Scientist: The target is a bacterial ATPase, possibly just one domain of it: MGEQVCTSLGARVDQTQARAGGTMSQTLRQVFEVYIRTTPDKLWETLTNGDLTKLYFFGGVARSDWKAGSAYEFVDEDGDTMHFGEVIESVAPRKLVYTFNAGYRSESDRDPASRVTYEIAPAGEACKLTVLHEHYAGETETSKGTFVGWNQILSGLKTLLETGRPLQLPSPEETPA

The starting minibinder is: SKELEKARKKFKKDHEKLEKLFREMGGYISQREALLWDRQFRRMYKILQSPDFNEKDVKAFRRFERNFLKFIATK

Colleague: All structures here are modeled, and the effects on binding are estimates that no experiment has checked.

Scientist: Would the A34Q variant bind weaker than the starting design, or stronger?

Colleague: Weaker, the prediction says. A34, in the binder's second helix, rests against the target's Y104. With glutamine, the model cannot place the binder reliably. A methyl group fits close to an aromatic ring, and a longer, polar side chain may crowd it. The starting design remains our template.

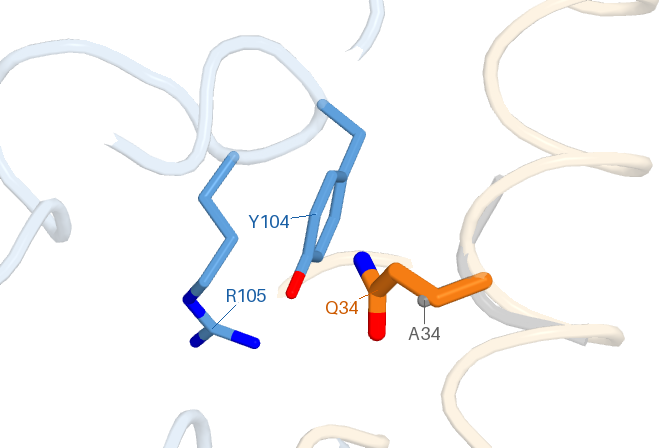
A34Q near the target's Y104 and R105, with the old side chain gray, the new one orange and target residues blue. Each close-up shows one of several predicted models, with close polar atoms joined by dashes; the text goes by what most predictions agree on, which may be fewer bonds.

Scientist: Is the effect of L36I on affinity positive, negative or null?

Colleague: Positive, as predicted. Leucine, also in the second helix, touches the target's P172, while isoleucine touches E173 as well. The binder's W37 and N67 also reach E173, with N67 hydrogen bonding to its backbone, though binder R39 loses touch with target E77. Branching nearer the backbone seems to suit this target loop. L36I joins the template.

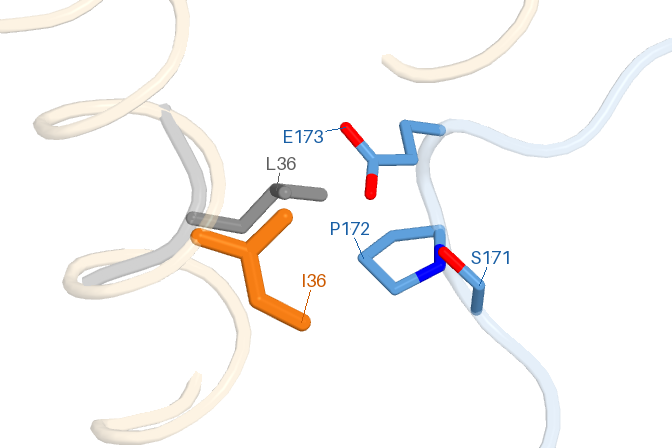
L36I beside the target's S171, P172 and E173.

Scientist: What would you expect from Q31N/R42H?

Colleague: Expect much weaker binding. The binder's Q31 nestles among the target's F58, Y104, G145, T146 and G149, while its R42 forms salt bridges with target D76 and D80. The variant has no dependable placement. Asparagine shortens the reach, and histidine is both shorter than arginine and mostly uncharged, so either could be responsible.

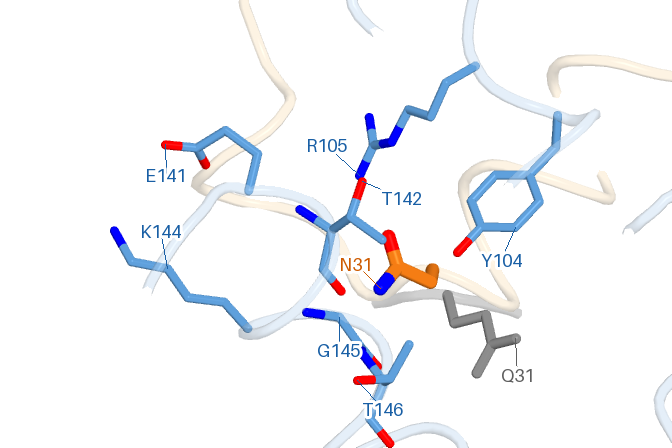
Q31N near the target's Y104, G145 and T146, with the variant laid onto the earlier design's pose.

Scientist: Would L35A/R63V bind weaker than the template, or stronger?

Colleague: Far weaker, by prediction. The binder's L35 lies against a hydrophobic patch of target F58, M82 and Y104, whereas R63, in the third helix, makes no lasting contact. No convincing complex emerges. I suspect alanine leaves the patch underfilled, but valine is a poor helix former and could contribute.

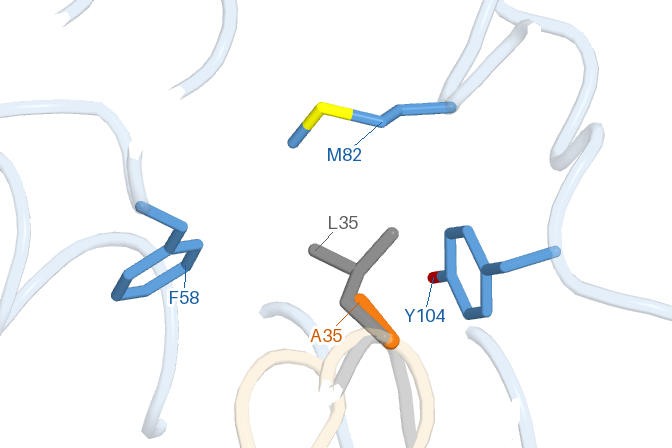
L35A near the target's F58, M82 and Y104, with the variant laid onto the earlier design's pose.

Scientist: Which way does Q31V/F71M move affinity?

Colleague: Sharply down, in the model, and the binder's position becomes uncertain. Valine is short and branched, so it may not span the pocket glutamine occupies. In the third helix, methionine removes the ring that F71 rests against the target's P172. The two effects can't be separated.

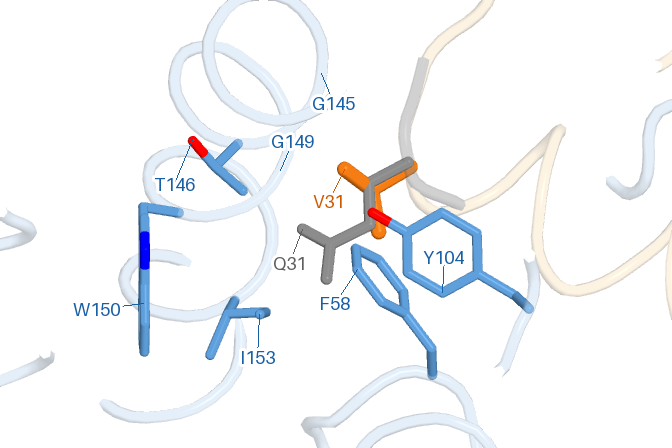
Q31V with the target's F58, Y104, G145, T146 and G149.

Scientist: What should I expect if R32M/R42L is applied?

Colleague: Expect a large loss of affinity. The binder's R32 lies along target F58 and L169 and hydrogen bonds to the backbone of L169 and P170. Methionine can mimic its greasy stem but not its polar tip, and leucine at 42 cannot form the salt bridges to target D76 and D80. The model finds no reliable fit, and either loss might explain that.

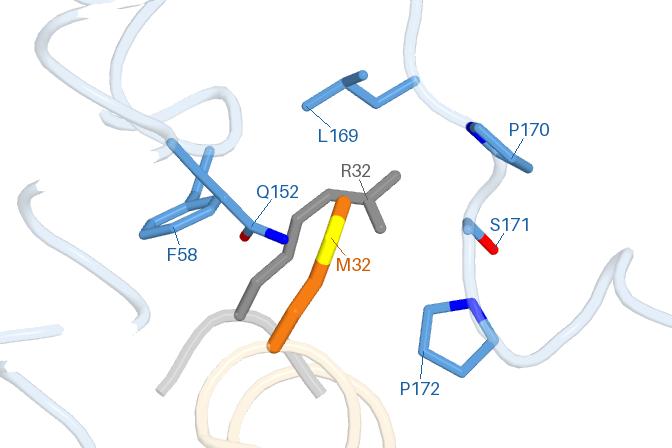
R32M beside the target's F58, L169 and P170.

Scientist: Does I36V/Q40I bind weaker or stronger?

Colleague: Weaker, the model suggests. Valine keeps the target's P172 but no longer reaches E173. Isoleucine at 40, a turn along the helix, still touches E173 but cannot make glutamine's hydrogen bond. The binder's N67 and F71 also lose close contacts with this loop, so the pair seems to loosen the hold there.

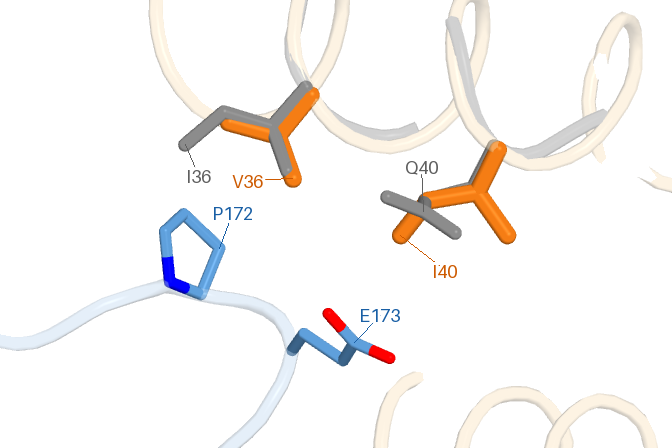
I36V/Q40I beside the target's P172 and E173.

Scientist: Is G26A/L35I positive, negative or null for affinity?

Colleague: Strongly positive, as computed. G26, in the binder's first helix, only grazes the target's R105 and E141, while alanine settles against E141. Isoleucine at 35 keeps leucine's partners, target F58, M82 and Y104. Binder R23 gains a salt bridge to target D109, though binder N67 lets go of E173. Alanine may steady the helix and isoleucine may fit more snugly, but neither is tried alone. Both enter the template.

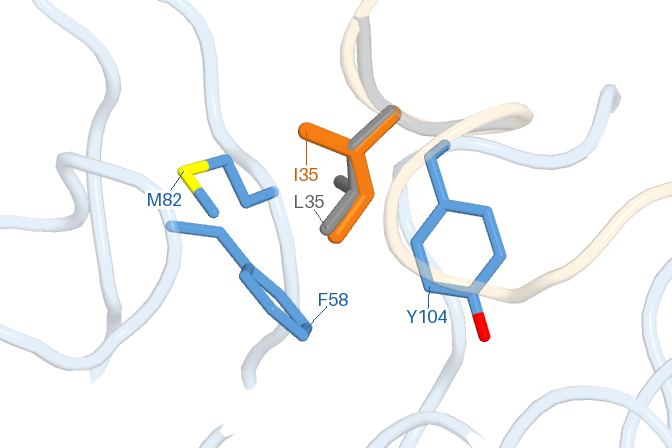
L35I against the target's F58, M82 and Y104.

Scientist: What would you expect from R32L by itself?

Colleague: Expect far weaker binding, with no trustworthy placement. Leucine is hydrophobic enough for the target's F58 and L169, but its side chain cannot donate hydrogen bonds to the backbone of L169 and P170. This candidate isolates position 32, and I infer that arginine's reach and polar tip anchor the binder.

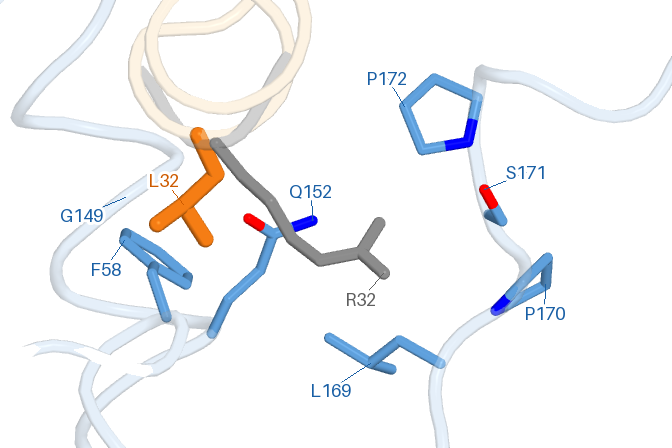
R32L near the target's F58, L169 and P170, with the variant laid onto the earlier design's pose.

Scientist: Would Q31M/R32L be weaker than the template, or stronger?

Colleague: Much weaker, the prediction says. The template's neighboring Q31 and R32 both touch target F58, and with both replaced the binder finds no clear seat. R32L does that alone, so we learn little about methionine at 31.

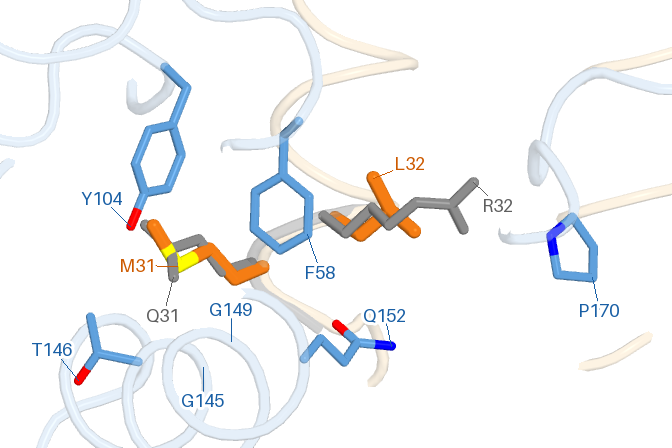
Q31M/R32L with the target's F58, Y104, G145 and P170.

Scientist: What is the effect of I36L/Q40N on affinity?

Colleague: Negative, in the model. Leucine again touches only the target's P172. Asparagine keeps the hydrogen bond to E173 but loses glutamine's close packing there. Binder R39 trades contact with target D78 for a salt bridge to E77, binder Q31 loses its backbone hydrogen bond to target G145, and binder K70 leaves target T175. The result agrees with the earlier preference for isoleucine at 36, though asparagine may share the blame.

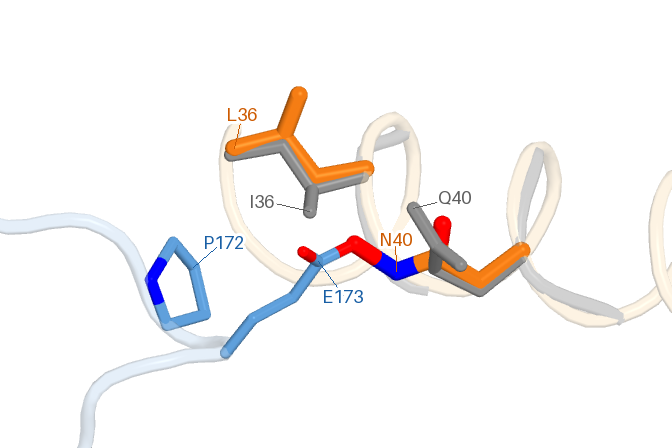
I36L/Q40N beside the target's P172 and E173.

Scientist: And what would you expect with R32L/A34Q?

Colleague: Expect much weaker binding. Here the binder shifts. Leucine lands among the target's F100, G149, W150 and I153, away from arginine's partners L169 and P170, and glutamine meets target R105 where alanine met Y104. Binder R39 gains a hydrogen bond to the backbone of target F58, but binder Q31 loses its bond to G145. The new contacts apparently don't make up for the old ones.

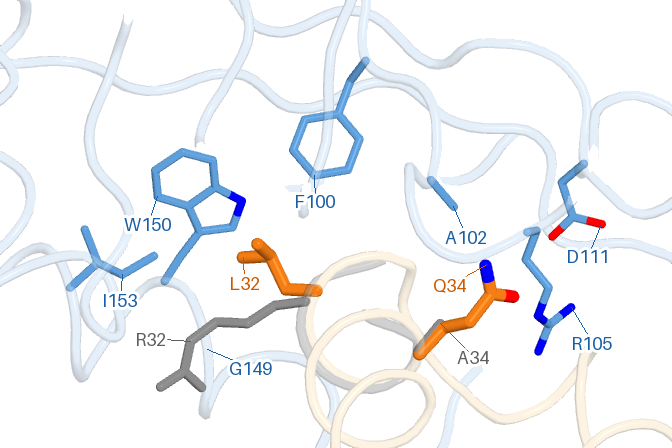
R32L/A34Q near the target's F100, R105, W150 and I153, with the old binder laid onto the new pose.

Scientist: Does K70R/F71K bind weaker or stronger?

Colleague: Far weaker, as modeled, and no dependable complex forms. In the binder's third helix, K70 touches target T175 and F71 touches P172. Arginine preserves the charge at 70, while lysine at 71 swaps an aromatic ring for a charged chain. I suspect the latter, since rings pair well with proline, but F71 is never replaced alone.

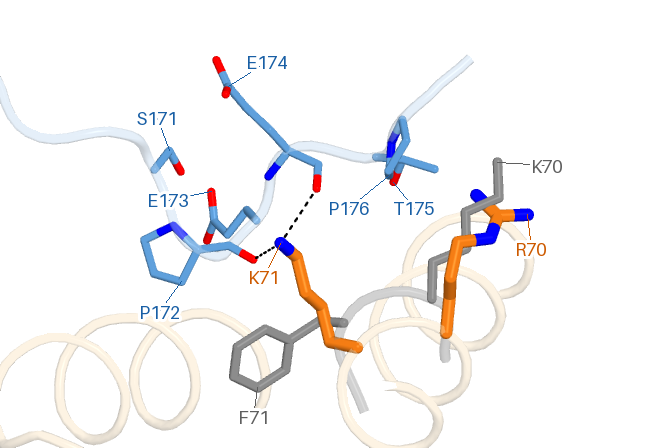
K70R/F71K along the target's P172, E173 and T175.

Scientist: Is R32L/E33H positive, negative or null?

Colleague: Strongly negative for predicted affinity. The binder's E33 touches target P172, next to where R32 holds the backbone, and the variant's placement is again uncertain. Losing the arginine is enough to account for that. Histidine offers no rescue, and its own effect is unknown.

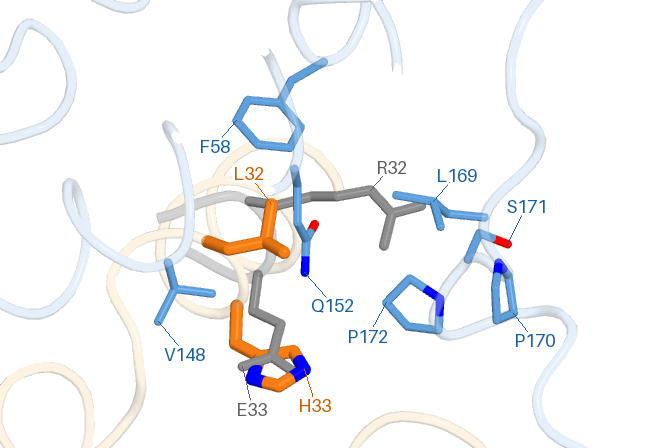
R32L/E33H near the target's F58, L169, P170 and P172.

Scientist: What would you expect from Q31M/D38A?

Colleague: Expect stronger binding, probably. Methionine keeps the target's F58, Y104 and T146 and the backbone hydrogen bond to G145, and it gives up G149 while reaching F100. A long, flexible, nonpolar chain plausibly suits this aromatic pocket. At 38, aspartate lies against target Y104, which alanine only brushes, but removing a charge near the target's acidic loop may help.

Binder W37 gains target P172, and binder N67 regains its bond to the E173 backbone. Meanwhile the binder's I35, R39 and K46 lose target F58, D76 and D80, respectively. Neither replacement can take sole credit, and both are kept.

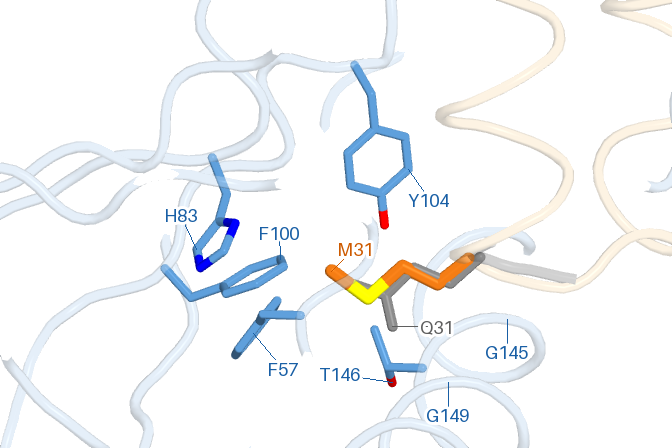
Q31M among the target's F100, Y104, G145 and T146.

Scientist: Which design comes out best overall?

Colleague: That one, which carries G26A/Q31M/L35I/L36I/D38A. It has a confidently modeled interface and is predicted to bind far better than the start: SKELEKARKKFKKDHEKLEKLFREMAGYISMREAIIWARQFRRMYKILQSPDFNEKDVKAFRRFERNFLKFIATK

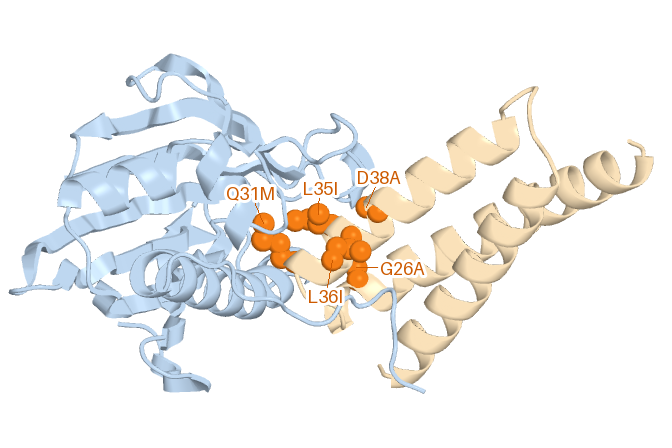
The final complex, with the target pale blue, the binder pale orange and side chains that differ from the start as orange spheres.

Scientist: So what does this target want from a binder?

Colleague: The predictions favor an interface carried by the second helix. Against the target's F58, M82, F100 and Y104, they favor a long, unbranched side chain such as methionine at binder position 31, a small alanine at 34 and a bulky hydrophobic residue such as isoleucine at 35. Arginine belongs at 32, where it bonds to the target backbone at L169 and P170.

Along the target's P172 and E173, they favor isoleucine at 36, glutamine at 40 and phenylalanine at 71. The binder's R42 and R43 complement the acidic loop from D76 to D80, and alanines at 26 and 38 come with improved pairs.

The predictions argue most clearly against replacing R32 with a hydrophobic residue, and also against glutamine at 34. With less certainty, because those replacements come in pairs, they discourage shortening the side chain at 31, 35, 36 or 40, removing the charge at 42, or giving up the ring at 71.